# A nanobody against a Halobacteriales DUF35 domain-containing protein

The nanobody covered a largely acidic surface of its target, a DUF35 domain-containing protein from Halobacteriales. This surface comprised the N-terminus, the helix and loop that follow it, and several strands bearing both carboxylates and hydrophobic side chains.

Target sequence: MSLTHDDWTTALENGDLLGVRCSDCGATYGTPFAVCNDCGGRDLETTELPEEGEIYTETTVQVPPTGFEGPYQVGTVQLDGARVTARLEGDVEIGDRVVFDGAIDESGDIAPVFRAE

Starting nanobody: EVQLLESGGGEVQPGGSLRLSCAASGFTISTVNMSWYRQAPGKQREWVSVILKNGNTFYAESVKGRFTISRDNAKNTLYLQMSSLRAEDTAVYYCTSRLRISEGSLSARRYWGQGTLVTVKP

Computed backbone of the complex, before any changes:
């Protein structure tokens, strides 16, 4: 069964971070794609992503939208060969080690949460 | 208290079959994703399969077509039916789930069973 965006979201809501790996070139992605962005291959296999990684980018949302508590950090986490956009907690900086800590509902969009070790 | 108890491991010949069970207590398995992982001697723990809350299943490529994850919600028990077993399937198998720390919490904790050993003879 191919990994759909709905299944990816359902997995994330219930604490599992799934992704896809291209069988042709080995590229790994933190969200499902139908076609490999690196090589154009179409054989993308479901995999569980590592739960530990390193901050690749981060920024702080100083004045959050109405209905959100802030300030808070968002960014991308490097998980082995894949990058995942996430909410970041624990006052992290680029290069810090972080651990997957479930998901957050951002006004109907489900996002992974990573926390400083 | 959350507990996960694996059973059903043992020794088997190549090509053989086993069914692993994981009895869960302290939570209702139909409300969460349930997963199997395994760890071979000297290797990192690796994901094997997941059954999502909605019942959809996904498998690592190395086991696809040979292993079947399922659950019995009335018994609160997760299963892994393994067939066409190979020497590389030798590992300790763990059932696991990530559960919210408390009602309403955004944070979740992954709970692991003690594991059950599967040995596929060379």
């Amino acid at each position: 069964m191919s990994l759909t965006h709905d299944d990816w979201t359902t997995a994330l809501e219930n604490g599992d971070l799934l992704g896809v790996r291209c069988s042709d070139c080995g590229a790994t992605y933190g969200t499902p794609f139908a076609v490999c962005n690196d090589c154009g291959g179409r054989d993308l296999e479901t995999t569980e992503l590592p739960e530990e990684g390193e901050i690749y980018t981060e920024t702080t949302v100083q004045v959050p939208p109405t209905g959100f508590e802030g300030p808070y950090q968002v960014g991308t986490v490097q998980l082995d060969g894949a990058r995942v956009t996430a909410r970041l907690e624990g006052d992290v900086e680029i290069g810090d080690r972080v651990v997957f800590d479930g998901a957050i509902d951002e006004s109907g969009d489900i996002a992974p949460v990573f926390r400083a070790e | 208290e959350v507990q996960l108890l694996e059973s059903g491991g043992g020794e088997v010949q190549p090509g053989g079959s086993l069914r692993l069970s994981c009895a869960a207590s302290g939570f209702t398995i139909s409300t969460v994703n349930m997963s199997w992982y395994r760890q071979a001697p000297g290797k990192q723990r690796e994901w094997v399969s997941v059954i999502l809350k909605n019942g959809n299943t996904f498998y690592a490529e190395s086991v696809k077509g040979r292993f079947t994850i399922s659950r019995d919600n009335a018994k609160n028990t997760l299963y892994l039916q393994m067939s066409s077993l190979r020497a590389e399937d030798t590992a300790v198998y763990y059932c696991t789930s990530r559960l919210r720390i408390s009602e309403g919490s955004l944070s979740a904790r992954r709970y692991w069973g003690q594991g059950t050993l599967v040995t596929v003879k060379p």

Numbering is sequential along each chain and follows no antibody scheme. At the start, CDR1 and CDR2 lay along the target's helix from D7 to N14, framework residues met its E45 to E48 strand, and CDR3 reached its G15, E51 and the strand from F100 to I104.

Each step applied one or two replacements to the running best and was ranked against it. All structures and outcomes were computed, not measured, with each effect taken from how a structure prediction model rated the two interfaces.

## CDR2 on the target's helix

Step 1 combined L52R and N54E. The binder's L52 had rested against target D7 and A11, while its N54 only grazed target D7 and T10. The variant ranked far worse and was dropped. It could not be placed reliably, so its contacts were unknown. Arginine may have crowded the helix, or glutamate may have been repelled by target D7, but the two effects were not separated.

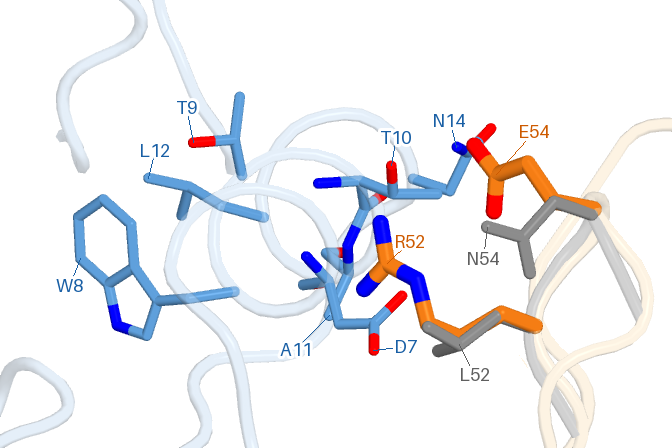
L52R and N54E, laid onto the earlier design's pose near target D7, T10, A11 and N14, with old side chains gray, new ones orange and target residues blue. These views use one predicted model apiece and draw its polar contacts as dashes; the text goes by what most predictions agree on, which may be fewer bonds.

## CDR3 along the strand around target D101

Step 2 made A108F, at an alanine in marginal contact with target D101. Computed binding went up, and the variant became the running best. The new ring lay against target E13, N14, G15, G102 and A103, and the binder's L106 gained a backbone hydrogen bond with target A103. Glycines leave the main chain exposed, so the ring probably filled a shallow space between helix end and strand.

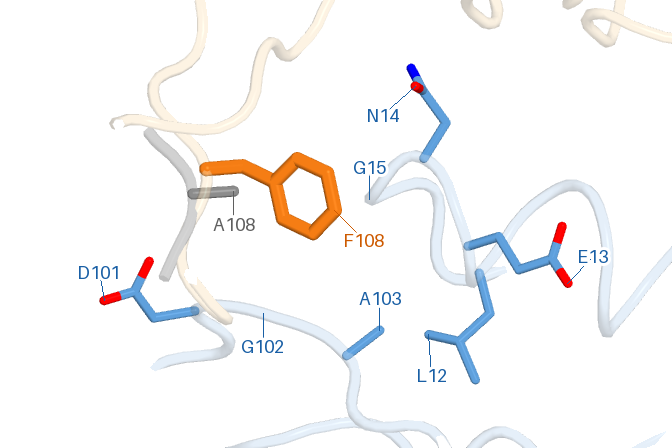
A108F with target E13, N14, G15, G102 and A103.

Step 3 introduced S105R where the serine had no consistent partner. The result was a predicted gain, and the replacement was carried forward. The arginine formed salt bridges with target E89 and D101, hydrogen-bonded to the D101 backbone and lay against target I104 and V113. It likely suited this mixed patch by offering a charged tip to the acids and an aliphatic stem to the hydrophobic residues.

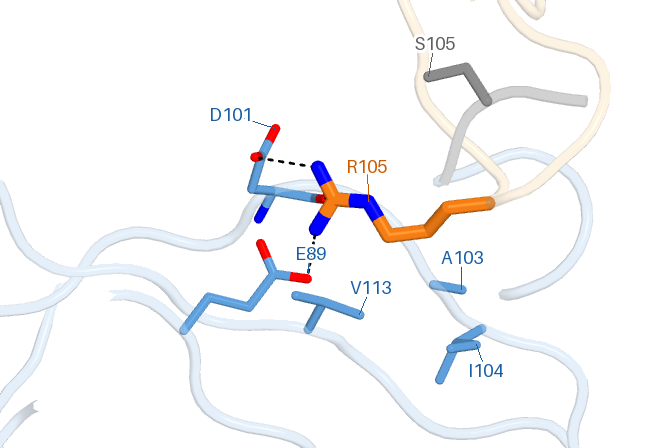
S105R with target E89, D101, A103, I104 and V113.

## CDR1 and CDR3 around the end of the helix

Step 4 paired N33H with F108Q. The binder's N33 had hydrogen-bonded with target A11, N14 and D16, and its F108 had covered target N14, G15 and G102. A large predicted loss followed, and neither replacement was kept. No dependable pose emerged. Histidine may have fitted the hydrogen-bond network poorly, and glutamine lacked the ring's broad surface, so either could have been responsible.

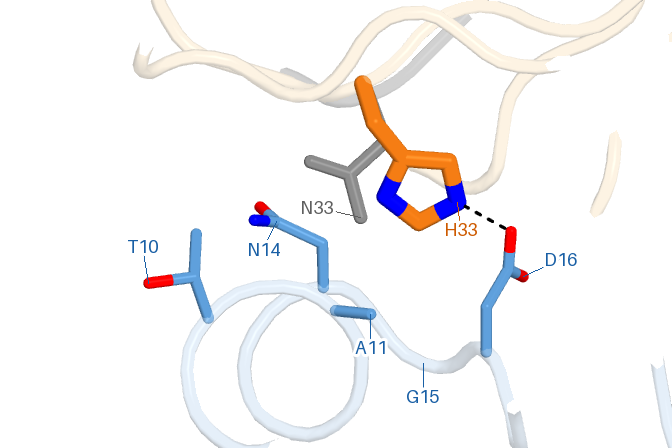
N33H with target T10, A11, N14, G15 and D16.

Step 5 tried R98K. The arginine had made backbone hydrogen bonds with target N14 and G15 and a salt bridge with target E51. The ranking hardly moved, and the running best stayed. Lysine reproduced these contacts, suggesting that either long, positive side chain could serve here.

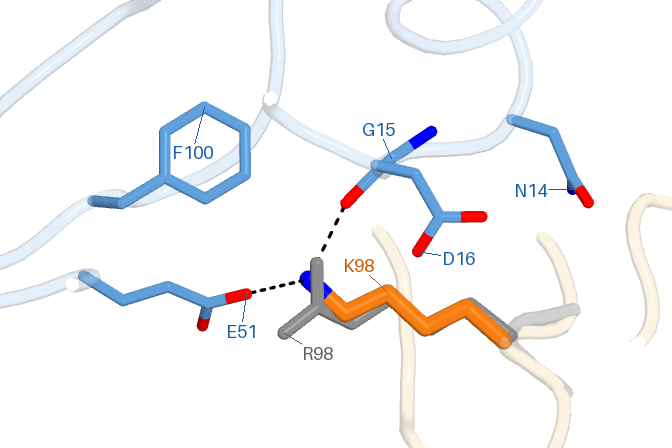
R98K with target N14, G15, D16, E51 and F100.

In step 6, S97E replaced a serine that just brushed target N14. The modelled interface deteriorated, so serine was retained. The glutamate found no lasting partner, and the binder's E61 lost its bonds to target R21 and S23. A longer side chain at the base of CDR3 may have shifted how the whole nanobody sat.

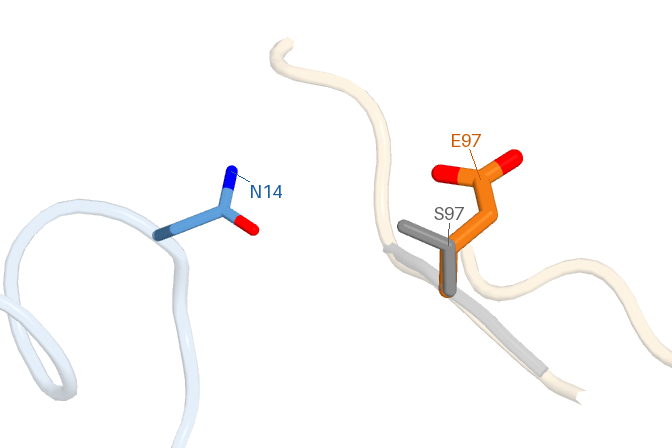
S97E with target N14.

Step 7 reversed a charge with R109E, at a residue without stable target contacts. Computed binding was essentially unchanged, and the replacement was not adopted. Glutamate did not engage the target either, which probably explains why charge mattered so little here despite the acidic surface.

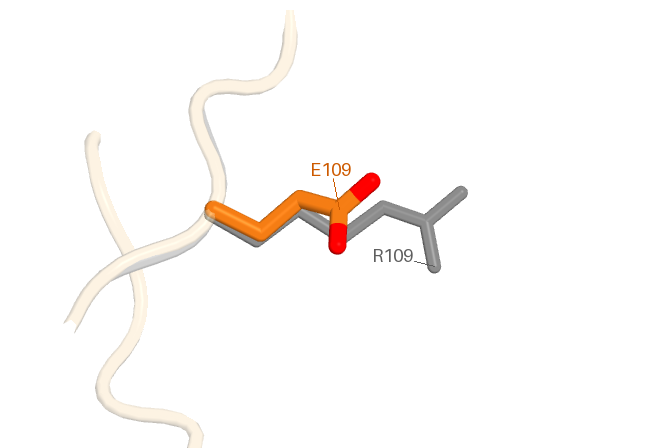
R109E, with no target residue near enough to be drawn.

Step 8 made N33Q, lengthening the amide that bonded with target A11, N14 and D16. This variant ranked worse and was set aside. Glutamine still reached target A11 and D16, but the backbone hydrogen bond to N14 disappeared, as did contacts from the binder's V32 and K53 to the helix. The extra methylene plausibly pushed these loops away from a close fit.

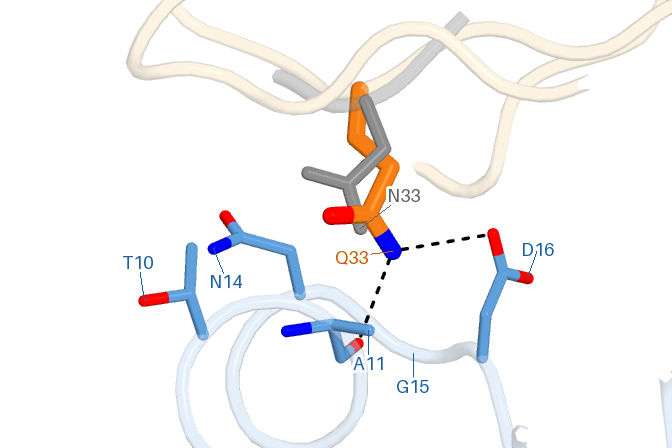
N33Q with target T10, A11, N14, G15 and D16.

## The CDRs from the target's N-terminus to its strands

Step 9 joined N56R and R105Y. The binder's N56 had hydrogen-bonded to target D7, while its R105 had bridged target E89 and D101. Computed binding went down sharply, and the pair was discarded. R56 formed a salt bridge with target D7 and bonded to the backbone of target S2. Y105 stayed against target I104 and V113 and bonded to target R115, but both salt bridges were gone. That loss was a plausible cause, though this step alone could not establish it.

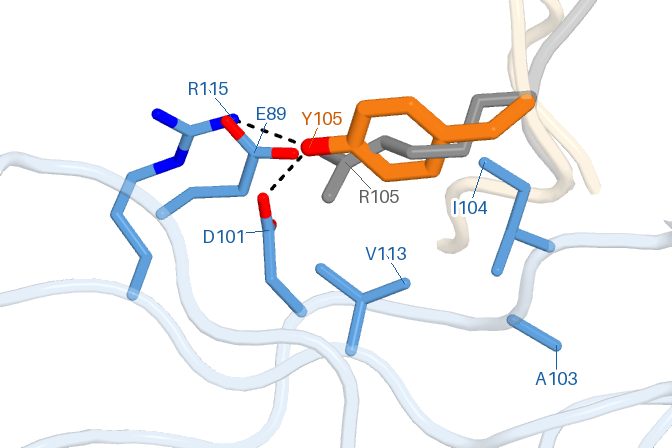
R105Y with target E89, D101, I104, V113 and R115.

Step 10 combined N56R with R98K, altering the binder's partner for target D7 and its partner for target N14, G15 and E51. The modelled interface held level, leaving the running best in place. R56 again engaged target S2 and D7 and also touched M1, while K98 kept the arginine's contacts. Arginine at binder position 56 thus seemed tolerable, although its added contacts brought no predicted gain.

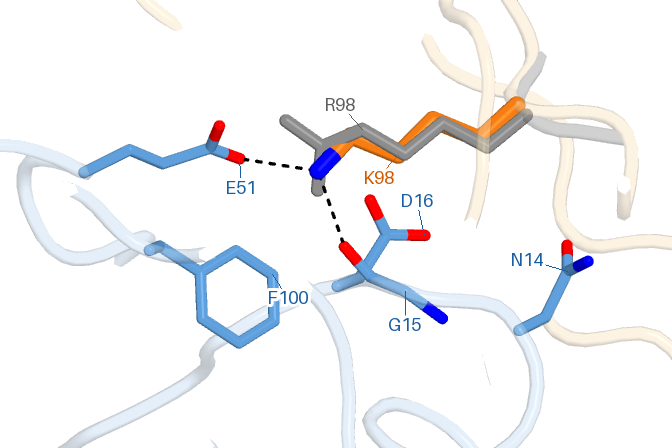
R98K beside target N14, G15, D16, E51 and F100.

Step 11 brought together N33T and F108I. The asparagine had bonded with target A11, N14 and D16, and the phenylalanine had lain over target N14, G15 and G102. The variant ranked far worse and was not kept. The prediction gave it no trustworthy placement. Both new side chains branch close to the backbone and may have lacked the reach or shape required, but their separate costs were unknown.

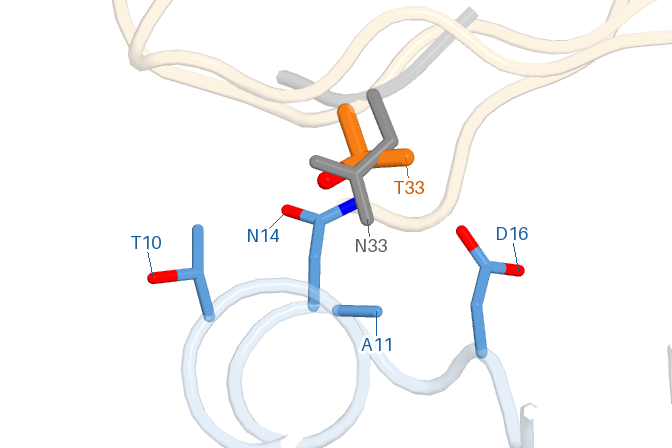
N33T with target T10, A11, N14 and D16.

## The tip of CDR3 and the edge of CDR2

Step 12 made L106E. The leucine had leaned on target A103 and I110 and shared a backbone hydrogen bond with A103. The predicted loss was large, and leucine stayed. Glutamate gave up those contacts and only skimmed target D101, while several binder contacts with the helix also vanished. A carboxylate was probably a poor match for a nonpolar spot surrounded by acids.

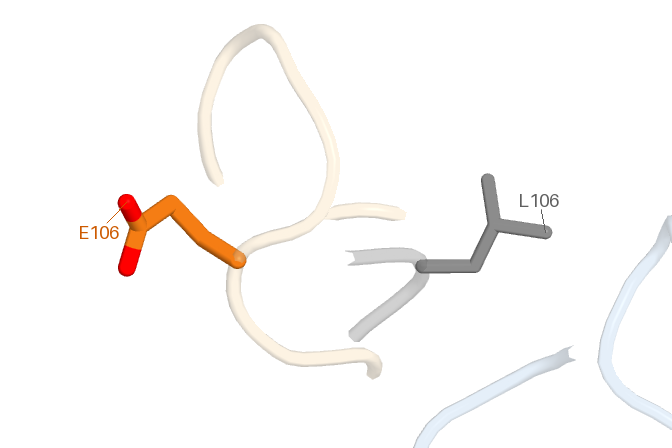
L106E, with the old binder laid onto the new pose and no target residue near enough to be drawn.

Step 13 tested R105Y alone, replacing the arginine that paired with target E89 and D101. Computed binding went down, so arginine was retained. Tyrosine hydrogen-bonded to target D101 and contacted A103, I104 and V113, but apparently could not make up for the missing charge. The loss was smaller than in step 9, suggesting that N56R had added a cost in that combination.

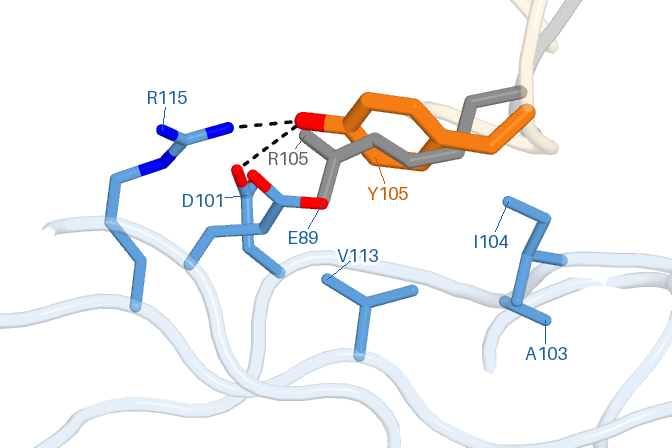
R105Y beside target E89, D101, A103, I104 and V113.

Step 14 paired N54S with S107R. The binder's N54 had rested on target T10, and its S107 by then had no persistent contact. The modelled interface improved, and both replacements entered the running best. S54 scarcely reached target T10, whereas R107 formed a salt bridge with target D101 despite lying near the target's positive R115. The new salt bridge was the likelier explanation, but neither replacement was tested alone.

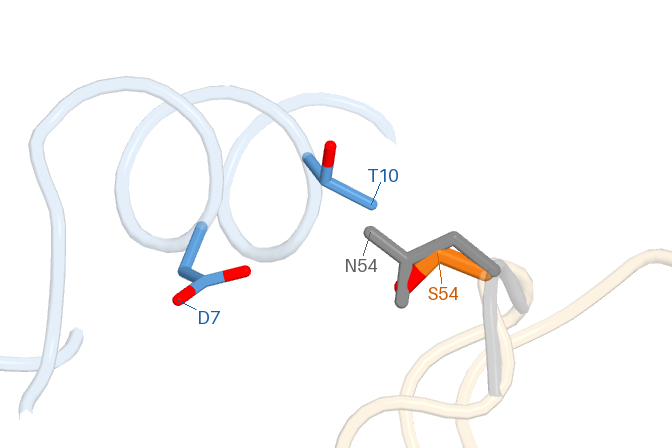
N54S with target D7 and T10.

## The base of CDR3

Step 15 made S97R at the serine that lightly touched target N14. It produced a predicted loss and was dropped. The arginine held no steady contact, and the binder lost the salt bridge from its K53 to target E13 and the backbone bond from its R98 to target N14. Since both charges had now ranked worse here, size seemed the more probable constraint.

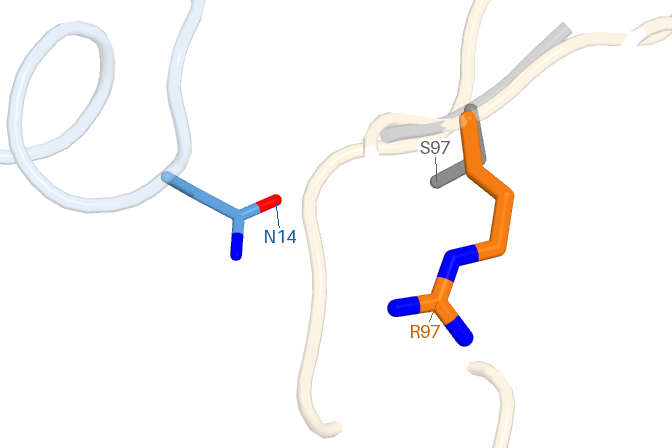
S97R with target N14.

Step 16 repeated R98K on the updated running best, where the arginine contacted target N14, G15, E51 and F100. Once more the ranking was about even, and arginine remained. Lysine preserved everything except the contact with target F100, which therefore appeared to contribute little.

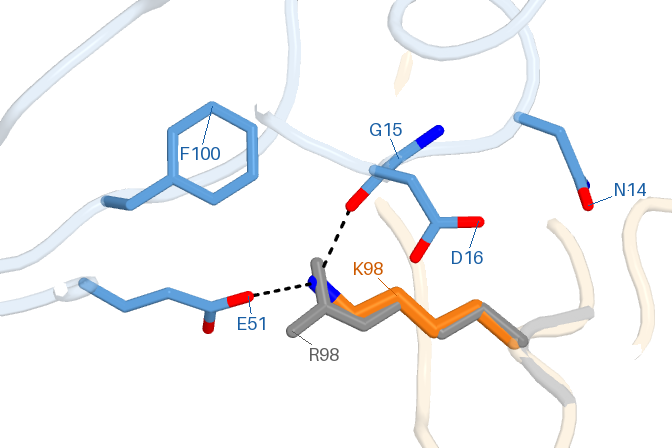
R98K near target N14, G15, D16, E51 and F100.

## CDR1 and CDR2 along the target's N-terminal region

Step 17 introduced F58H, at a ring seated against target L3, D7 and T46. Computed binding stayed about the same, and the replacement was not carried forward. Histidine kept those neighbours and added hydrogen bonds to target D7 and T46. These bonds may only have offset the cost of burying a more polar ring.

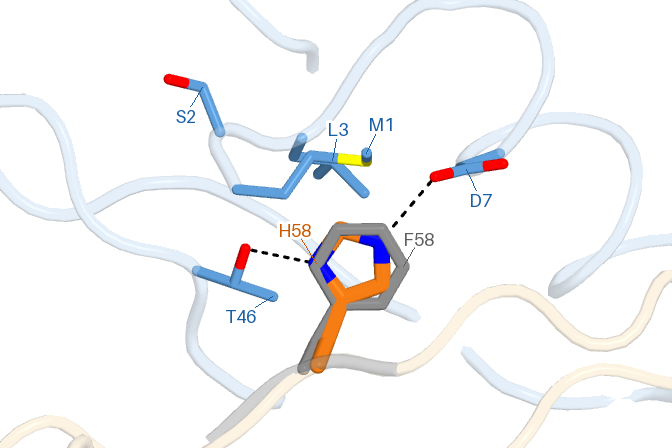
F58H with target M1, S2, L3, D7 and T46.

Step 18 combined V32T and N56F. The binder's V32 had touched target N14, and its N56 had hydrogen-bonded to target D7. The variant ranked worse and was set aside. Threonine lost its hold on the target, and phenylalanine made only glancing contact with target D7. The ring could not replace the hydrogen bond, though the lost valine contact may have mattered as well.

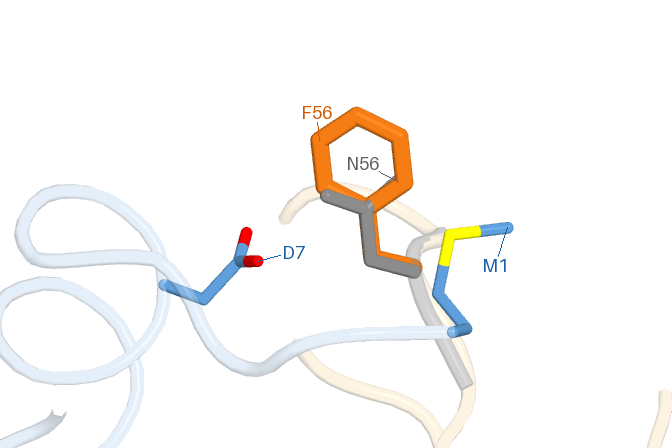
N56F with target M1 and D7.

## The interface as a whole

The best design overall came from step 14. It carried N54S, S105R, S107R and A108F, ranked far better than the start, and had a confidently predicted interface.

Final nanobody: EVQLLESGGGEVQPGGSLRLSCAASGFTISTVNMSWYRQAPGKQREWVSVILKSGNTFYAESVKGRFTISRDNAKNTLYLQMSSLRAEDTAVYYCTSRLRISEGRLRFRRYWGQGTLVTVKP

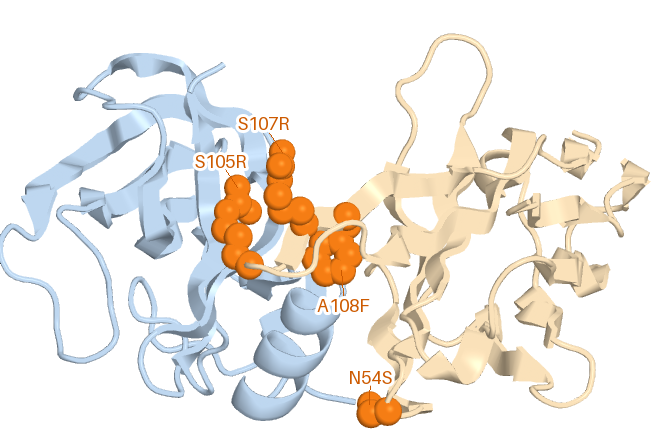
The final complex, with the target pale blue, the binder pale orange and side chains that differ from the start as orange spheres.

The predictions favored a CDR3 combining positive charge with well-placed hydrophobic groups. That meant arginine at binder position 105 for target E89 and D101, leucine at 106 against target A103, and phenylalanine at 108 over target G15 and G102. Either arginine or lysine served at 98, opposite target E51. Arginine at 107 was favored together with serine at 54, while charge at 109 made little difference.

Along the helix, the models preferred asparagine at binder position 33 and a small residue at 97. Position 56 accepted asparagine or, alongside R98K, arginine, both able to bond with target D7, and position 58 accepted phenylalanine or histidine. The binder's V32 and L52 supplied nonpolar contact but were replaced only in pairs. Its K53 on the helix and its framework Y37, W47, E61 and K64 along target E45 to E48 were never varied.

The replacements to avoid, by these predictions, were long charged residues at binder position 97, a longer amide at 33, tyrosine at 105 and an acid at 106. The paired changes tried at 33 and 108, L52R with N54E, and V32T with N56F were also disfavored.